Shaping an antibody Fv against a HicB-like antitoxin

The target was a Lactobacillus protein containing a HicB-like antitoxin domain, and the sequence used may cover just one domain of it.

Target sequence: MKKDLTYYMNLNYPTEFQKIVENDGETYYRVTIPKLPGLIAYGDTIDEGLVELEEAKKAWFSSCIRRNVKIPEPVQ

Starting Fv: VH: QVQLVQSGAEVKKPGASVKVSCKASGYTFADYFYHWVRQAPGQGLEWMGYIFPYNGDTKYNEKFKGKATMTSDTSASTAYMELSSLRSDDTAVYYCARSVFPFGELDYWGQGTTVTVSS VL: DIVMTQSPSTLSASVGDRVTITCKASQSIDNFVAWYQQKPGKAPKLLISDEFKQASGVPSRFSGSGSGTEFTLTISSLQPDDFATYFCQQGLNEVLTFGQGTKLEIK

Computed backbone of the complex, before any changes:
């Protein structure tokens, strides 16, 4: 079975959220996937961060596939 | 606005160690990969490895395993590289540089740190 | 490791010349090559990134081309500020490698 973009987009990766509070009191969220280095998204809410994360995942996975770089998979 | 500022030049004797720092400003430190690249006098560029401060992941060029140790301090927005058991052929300029991914281009570079190893 | 071999090692040229510098990879790297300019005593500066994109602030006279194993940096009309050493770099995988450099000198 070929592992393509669709395959990786359907995997369930553990996701981390970090609330950021700036010096001026502005807040937003940083959303990351620890297994996937350099994959970072932001949003004013957690839901916005998750939407941005899906787009970041597409870019991250597509780049790895083009480069034939091994993509870490979540443990099951 | 993106800036990487490295620690100053070092003169060391053989057998000593040295720790070079690379302080980032103008962006979120932990979001990027920090590479170390050496350039011996009159020579080309040699990639040594990287650290990803978010989770501490490192990757070393096999040539420098055991010689170089890459660390970071997110609270200080600083990446470090320590060279152990220095020899005269470790004399070089050591650059830090960043990337968005663990591969690809190095978009911003520090000014370099000259390490001189002599008896 | 992917070996990057540049040619020529030294290139003499005059202001206004069109010059090319070639970089050959030991295996296919698609178009994942970067080019850097380095002046004496200075850090390398990114000129061309993956897929031959110009880095911010780089003059349009610098361009990259090629694919697979052979890549070219072209300077369409040399300016006095362009005399420097140039490096190619493969960025296909997590083990980065550089070409040995090409010194571009004034003739």
């Amino acid at each position: 079975m070929k592992k393509d973009l669709t395959y990786y987009m359907n995997l369930n990766y553990p996701t981390e959220f970090q609330k950021i509070v700036e010096n001026d009191g502005e807040t937003y969220y940083r959303v990351t996937i620890p297994k996937l280095p350099g994959l970072i998204a932001y949003g004013d809410t957690i839901d916005e961060g998750l939407v941005e994360l899906e787009e970041a995942k597409k870019a991250w996975f597509s780049s790895c596939i083009r480069r034939n770089v091994k993509i870490p998979e979540p443990v099951q | 606005q993106v800036q990487l500022v490295q620690s100053g030049a070092e003169v060391k004797k053989p057998g000593a160690s040295v720790k070079v720092s690379c302080k980032a400003s103008g962006y979120t430190f932990a979001d990027y990969f920090y590479h170390w690249v050496r350039q011996a006098p009159g020579q080309g560029l040699e990639w040594m490895g990287y650290i990803f401060p978010y989770n501490g992941d490192t990757k070393y060029n096999e040539k420098f395993k055991g010689k170089a140790t890459m660390t970071s301090d997110t609270s200080a927005s600083t990446a470090y590289m320590e060279l152990s058991s220095l020899r005269s052929d470790d004399t070089a300029v050591y650059y830090c540089a960043r990337s968005v991914f663990p591969f690809g281009e190095l978009d911003y570079w520090g000014q370099g740190t000259t390490v001189t190893v002599s008896s | 490791d992917i070996v990057m071999t540049q040619s020529p090692s030294t290139l003499s040229a005059s202001v206004g010349d069109r010059v090319t510098i070639t970089c050959k990879a030991s295996q296919s790297i698609d178009n994942f090559v970067a080019w850097y300019q380095q002046k004496p005593g200075k850090a390398p500066k990114l000129l061309i990134s993956d897929e031959f994109k110009q880095a911010s602030g780089v003059p349009s006279r610098f361009s990259g081309s090629g694919s697979g194993t052979e890549f070219t940096l072209t300077i369409s009309s040399l300016q006095p500020d362009d005399f420097a050493t140039y490096f190619c770099q493969q960025g296909l995988n997590e083990v980065l490698t550089f070409g040995q450099g090409t010194k571009l000198e004034i003739k």

The site on the target combined a helical stretch bearing W60, S63, C64, R66 and R67, loop residues including P34, P37, G38 and V69, and strand residues including E16, I20, R30, I40 and Y42. Antibody residues are always marked heavy or light, and numbering runs sequentially along each chain. All structures and effects on binding described here came from a prediction model, not from laboratory tests. In each round, a script mutated the working design, meaning the best so far, and the variant was compared with it.

Round 1 made heavy D31W and heavy F101T. Per the model, the pair probably lowered affinity. It replaced an acid in CDR-H1 with a large ring and removed a ring from CDR-H3. Neither the starting Fv nor the variant could be placed reliably on the target, so no contact explained the loss.

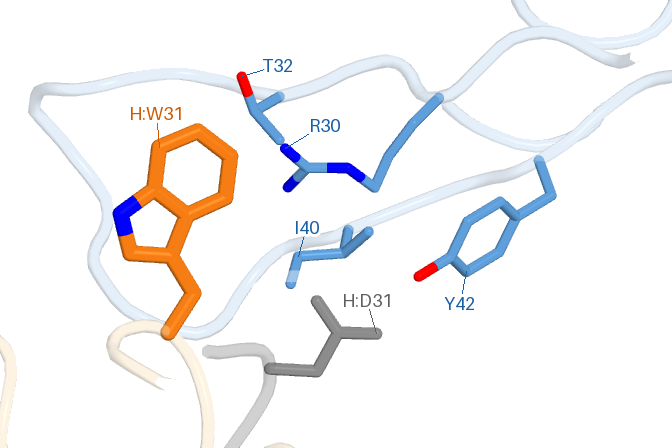
Heavy D31W with target R30, T32, I40 and Y42, showing the old side chain in gray, the new one in orange and target residues in blue. Dashes in these pictures mark polar contacts in a single prediction; the description keeps to bonds found in a majority of the models.

Round 2 combined heavy A30I with light G91T. Carrying both, the Fv was predicted to bind much like the working design, which was retained. Both positions gained branched side chains, but the binding mode stayed uncertain.

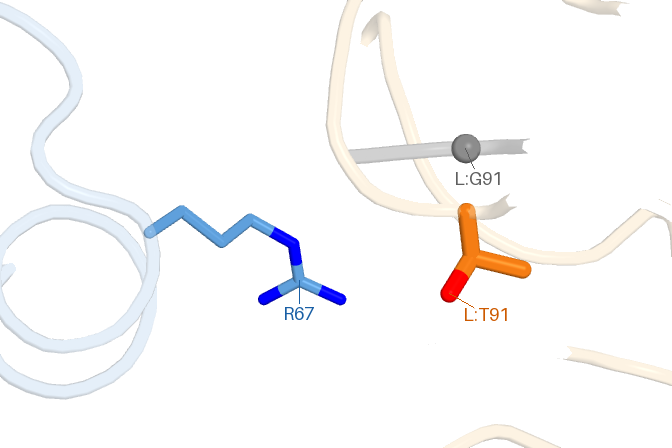
Light G91T with target R67.

In round 3, introducing heavy A30Y and heavy F103D lowered the predicted affinity. CDR-H1 gained a ring while CDR-H3 exchanged one for a charge, with no dependable interface to show which mattered.

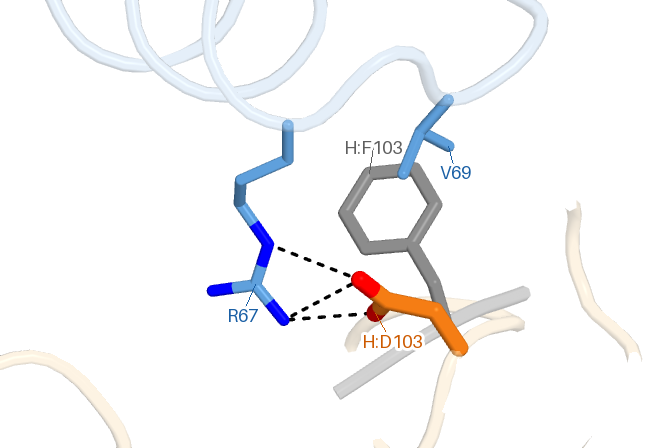
Heavy F103D with target R67 and V69, the old Fv overlaid on the new pose.

With heavy F33Y and heavy F103L in round 4, the Fv formed a weaker modelled interaction than the working design. One ring gained a hydroxyl and another became aliphatic. Placement was again too uncertain to supply a reason.

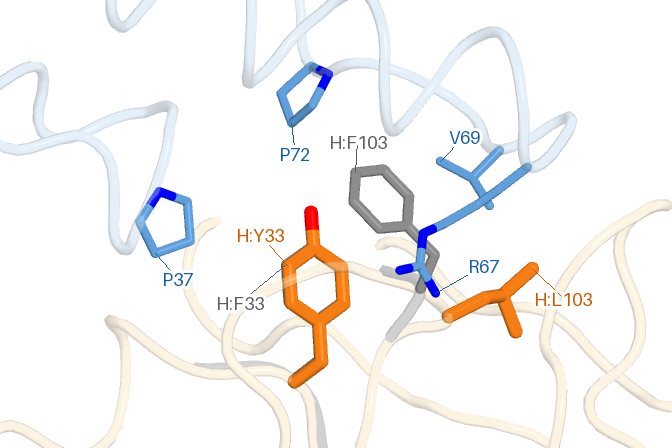
Heavy F103L and heavy F33Y with target P37, R67, V69 and P72, the old Fv overlaid on the new pose.

Round 5 set heavy D57V and heavy F103Q against the working design, and the computed outcome was negative for binding. CDR-H2 lost a charge and CDR-H3 became more polar, but there were no trustworthy contacts to interpret.

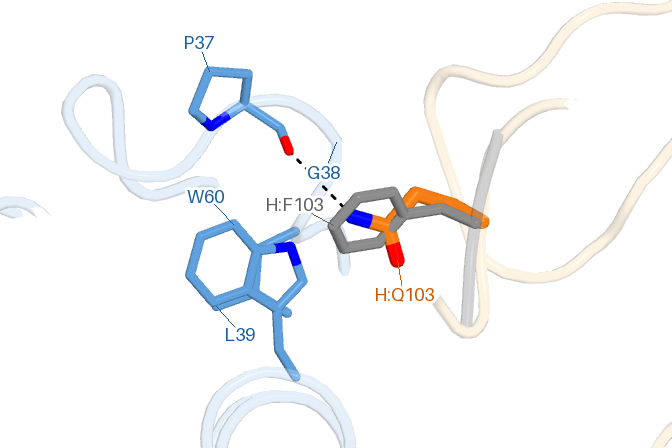
Heavy F103Q with target P37, G38, L39 and W60, the old Fv overlaid on the new pose.

Round 6 paired heavy A30I with heavy D57E, and predicted engagement of the target remained about the same. A larger hydrophobic group and a longer acid left the binding mode unresolved. The starting Fv was still the working design.

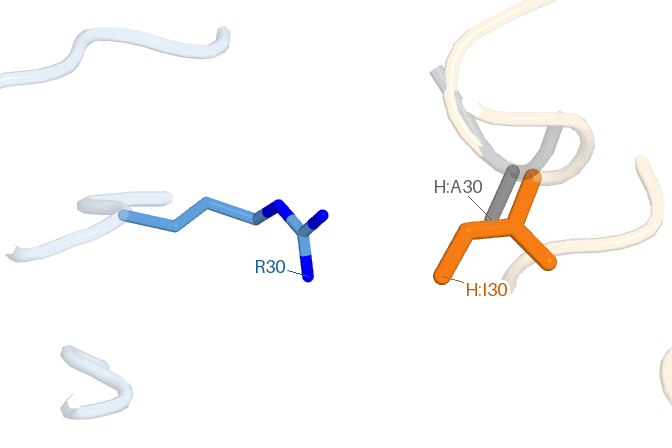
Heavy A30I with target R30.

Round 7 made heavy F101W and light L92Y. According to the model, they probably boosted affinity, and both were carried forward. The Fv now took a definite position, with heavy W101 lying against target G38, W60 and S63, and light Y92 against target R67. A broad indole can cover the backbone exposed at a glycine, and a tyrosine ring suits the flat end of an arginine. Either or both could have supplied the gain.

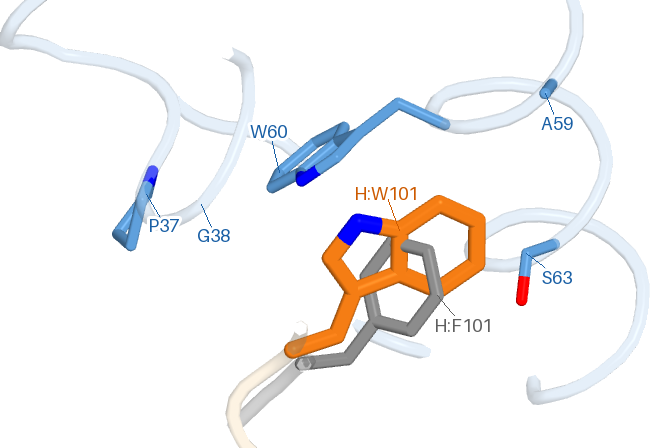
Heavy F101W with target P37, G38, A59, W60 and S63.

Carrying heavy F103L and light Y92V in round 8, the Fv was predicted to bind far worse than the working design. Heavy F103 had rested against target C64, R67 and V69, and light Y92 against the same arginine. The variant had no reliable placement, suggesting that removing both rings around target R67 cost too much contact surface.

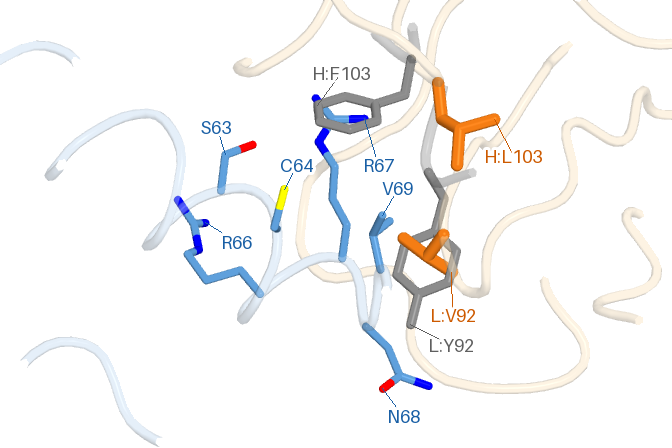
Heavy F103L and light Y92V with target S63, C64, R66, R67, N68 and V69.

In round 9, introducing heavy V100H and light E51D kept predicted affinity about level, and neither was adopted. Histidine, like valine, only grazed target G38, and the shorter acid preserved the salt bridge to target R66. Heavy W101 lost its contact with target S63 at no evident net cost.

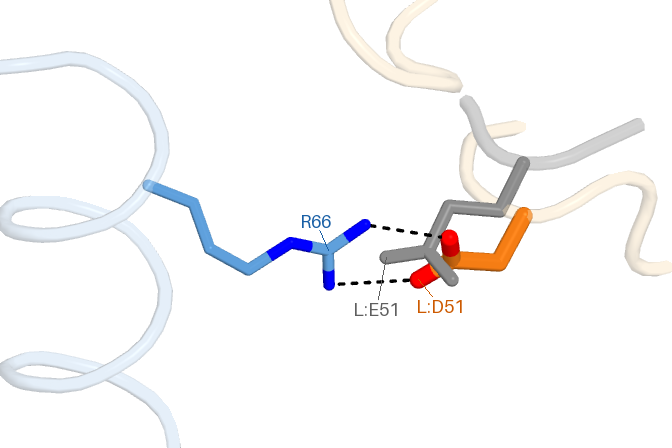
Light E51D with target R66.

With light E51D and light Y92F in round 10, the modelled interaction roughly matched that of the working design, which stayed in place. The bridge to target R66 survived, and light F92 still lay against target R67, adding a hydrogen bond from its own backbone. The tyrosine hydroxyl therefore seemed dispensable here. Elsewhere, heavy F33 left target P37, and heavy Y54 lost its contact with target P34 and its hydrogen bond to target E16.

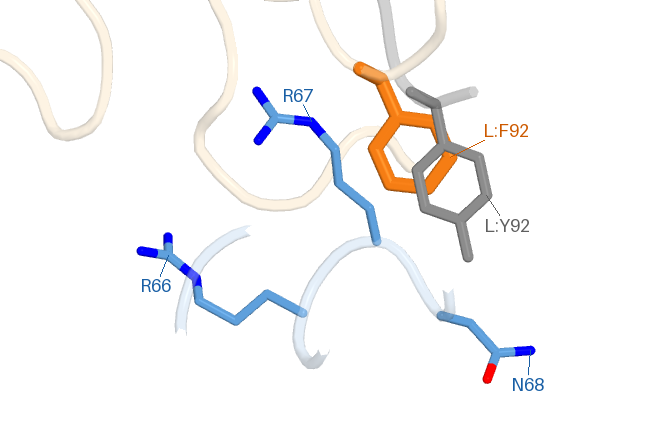
Light Y92F with target R66, R67 and N68.

Round 11 tested heavy F103L with light E51D. The computed outcome was essentially flat, and the pair was set aside. Leucine reached target R67 but no longer C64 or V69, while the bridge to target R66 held. Heavy Y54 also lost a hydrogen bond to target T32, and heavy W101 lost contact with target G38 and S63. The contacts did not explain why these losses were tolerated, though unlike in round 8, the ring of light Y92 remained.

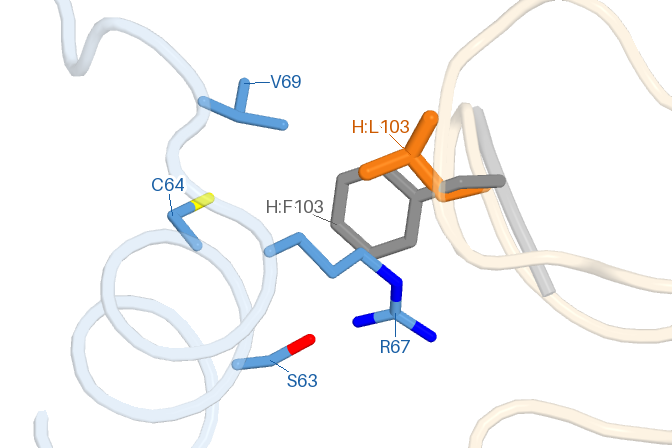
Heavy F103L with target S63, C64, R67 and V69.

Round 12 brought heavy P102G and light L96W. Predicted engagement intensified, and both joined the working design. The proline had only brushed target P37, and neither new residue touched the target steadily, so the benefit was probably indirect, perhaps through a resettling of CDR-H3. Heavy F103 gained contacts with target W60 and S63, while heavy W101 gave up target S63 and heavy Y54 lost its hydrogen bond to target E16.

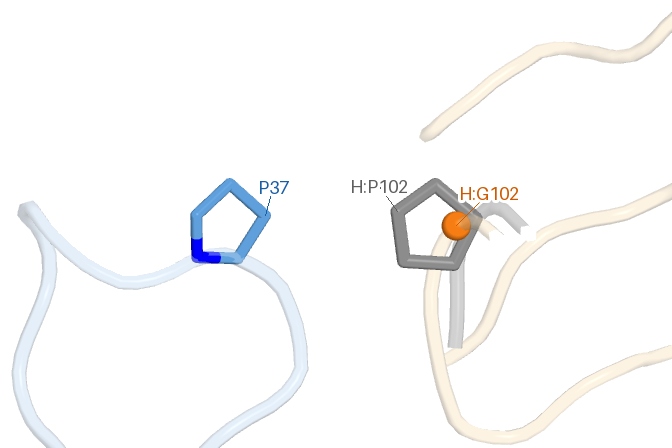
Heavy P102G with target P37.

Round 13 made heavy V100H and heavy F103L, which the model indicated would lower affinity sharply. Heavy V100 had been marginal at target G38, but heavy F103 had spanned target W60, S63, C64 and R67, and the variant lost its defined binding mode. Each mutation had been tolerated in an earlier pair. They may have been incompatible together, or the loop containing heavy G102 may have depended more on the ring.

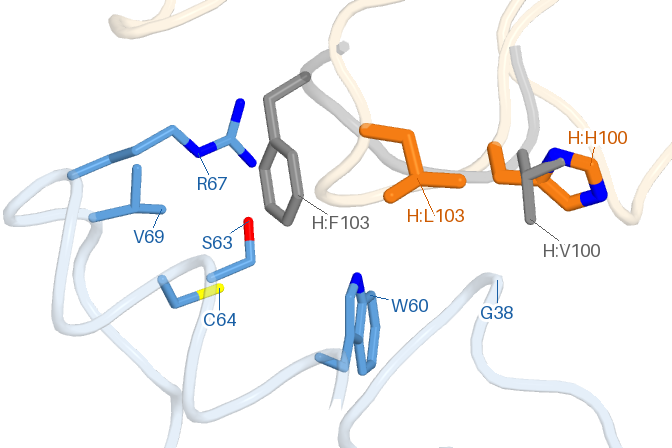
Heavy F103L and heavy V100H with target G38, W60, S63, C64, R67 and V69.

Carrying heavy F52I and heavy F103Y in round 14, the Fv was expected to bind far worse, and it could no longer be placed with confidence. Heavy F52 had lain against target P37, a favorable pairing of aromatic ring and proline. Heavy F103 had met target W60, S63, C64 and R67, where an added hydroxyl might have lacked room or a partner. The two effects could not be separated.

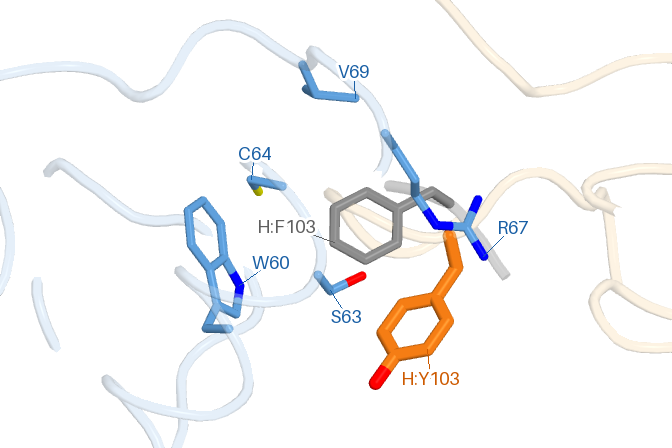
Heavy F103Y with target W60, S63, C64, R67 and V69.

In round 15, introducing light D50W and light E51D reduced predicted affinity. Light D50 had formed a salt bridge with target R67, whereas tryptophan found no lasting contact, and heavy Y54 also slipped off target P34. Light D51 kept the bridge to target R66, as it had in three neutral pairs, so losing the acid at light 50 was the likelier cause.

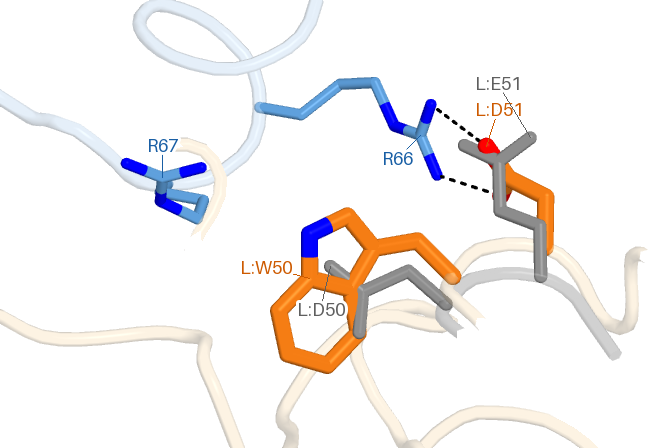
Light E51D and light D50W with target R66 and R67.

With heavy Y54F and light G91E in round 16, the modelled interaction was far weaker than that of the working design, and its geometry became uncertain. Heavy Y54 had touched target P34, and the backbone of light G91 had hydrogen-bonded to target R67. Glutamate may have crowded that spot despite its complementary charge, although the missing tyrosine hydroxyl could also have mattered.

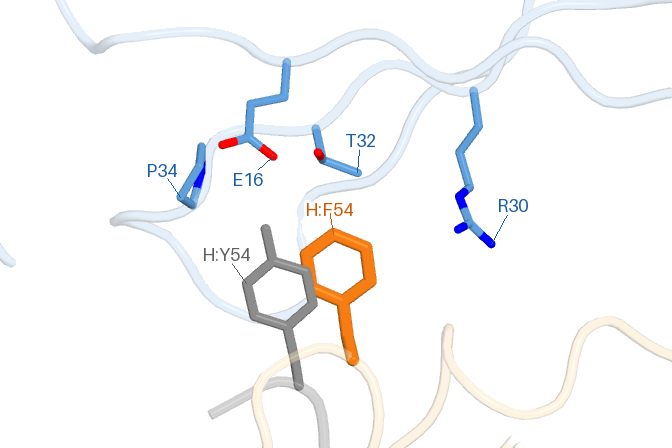
Heavy Y54F with target E16, R30, T32 and P34.

Round 17 compared heavy T28I plus light N31K with the working design. The computed outcome was positive for binding, and both were kept. Threonine had only skimmed target R30 and Y42, whereas isoleucine settled against both and against target I20. Light N31 had a faint contact with target R66, and the lysine had no steady partner. The added nonpolar contact was a plausible source of the gain, though neither mutation was tested alone.

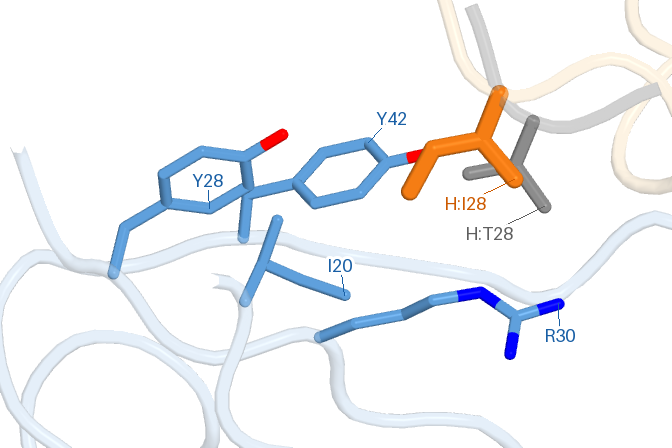
Heavy T28I with target I20, Y28, R30 and Y42.

Round 18 made heavy W101F and light Y92S, and predicted engagement waned greatly. Phenylalanine still met target G38 and W60 but lost target A59 and, lacking the indole NH, the hydrogen bond to the backbone of target G38. Light Y92 had lain against target R67, bonded to it through its own backbone and hydrogen-bonded to the backbone of target R66, whereas serine merely grazed target V69. Heavy I28 also lost target I20 and Y42, and a regained hydrogen bond from heavy Y54 to target E16 evidently did not compensate.

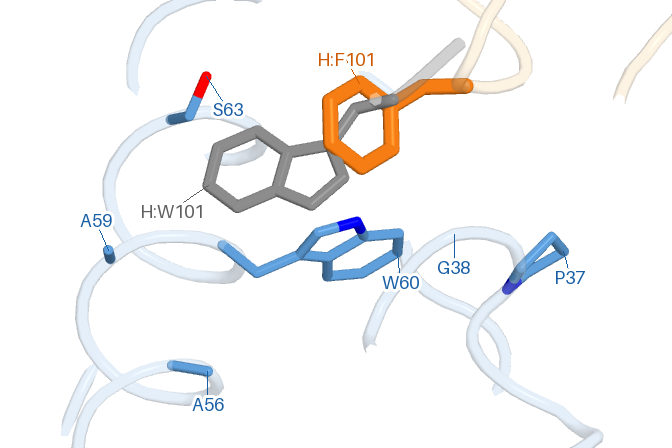
Heavy W101F with target P37, G38, A56, A59, W60 and S63.

The best design overall was that of round 17, carrying heavy T28I, F101W and P102G and light N31K, L92Y and L96W. It was predicted to bind far better than the starting Fv, through a confidently modelled interface.

Final Fv: VH: QVQLVQSGAEVKKPGASVKVSCKASGYIFADYFYHWVRQAPGQGLEWMGYIFPYNGDTKYNEKFKGKATMTSDTSASTAYMELSSLRSDDTAVYYCARSVWGFGELDYWGQGTTVTVSS VL: DIVMTQSPSTLSASVGDRVTITCKASQSIDKFVAWYQQKPGKAPKLLISDEFKQASGVPSRFSGSGSGTEFTLTISSLQPDDFATYFCQQGYNEVWTFGQGTKLEIK

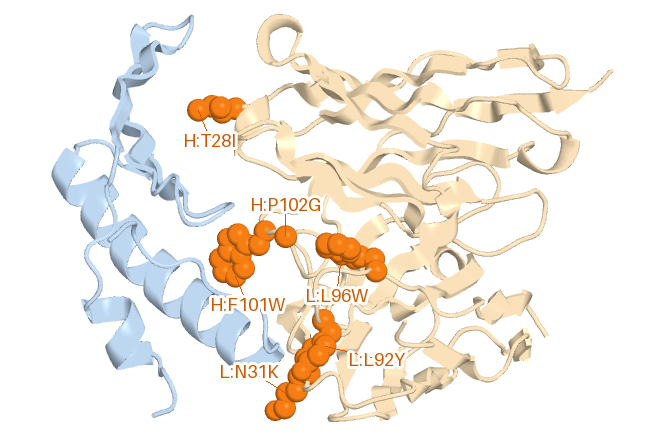
The final complex, with the target in pale blue, the Fv in pale orange and side chains that differ from the start as orange spheres.

The predictions favored a binder that surrounded target R66 and R67 with acids and rings. Light D30 and E51 formed salt bridges with target R66, and light D50 with target R67, while light F32 and Y92 supplied aromatic surface and light G91 a backbone hydrogen bond. Aspartate appeared acceptable at light 51, as did phenylalanine at light 92. Against target G38 and the helix, the model favored tryptophan at heavy 101 and phenylalanine at heavy 103, with heavy G102 and light W96 as possible indirect support. Heavy F33, F52 and Y54 laid rings on the target's prolines, while nonpolar heavy I28 and acidic heavy D31 engaged the strands around target R30 and Y42.

The predictions argued against replacing heavy F103, where only leucine was tolerated, and in just one setting. They also disfavored pairs that shrank heavy W101, altered heavy F52 or Y54, removed the acid at light 50 or the ring at light 92, or put glutamate at light 91, although the pairing left each mutation's share uncertain.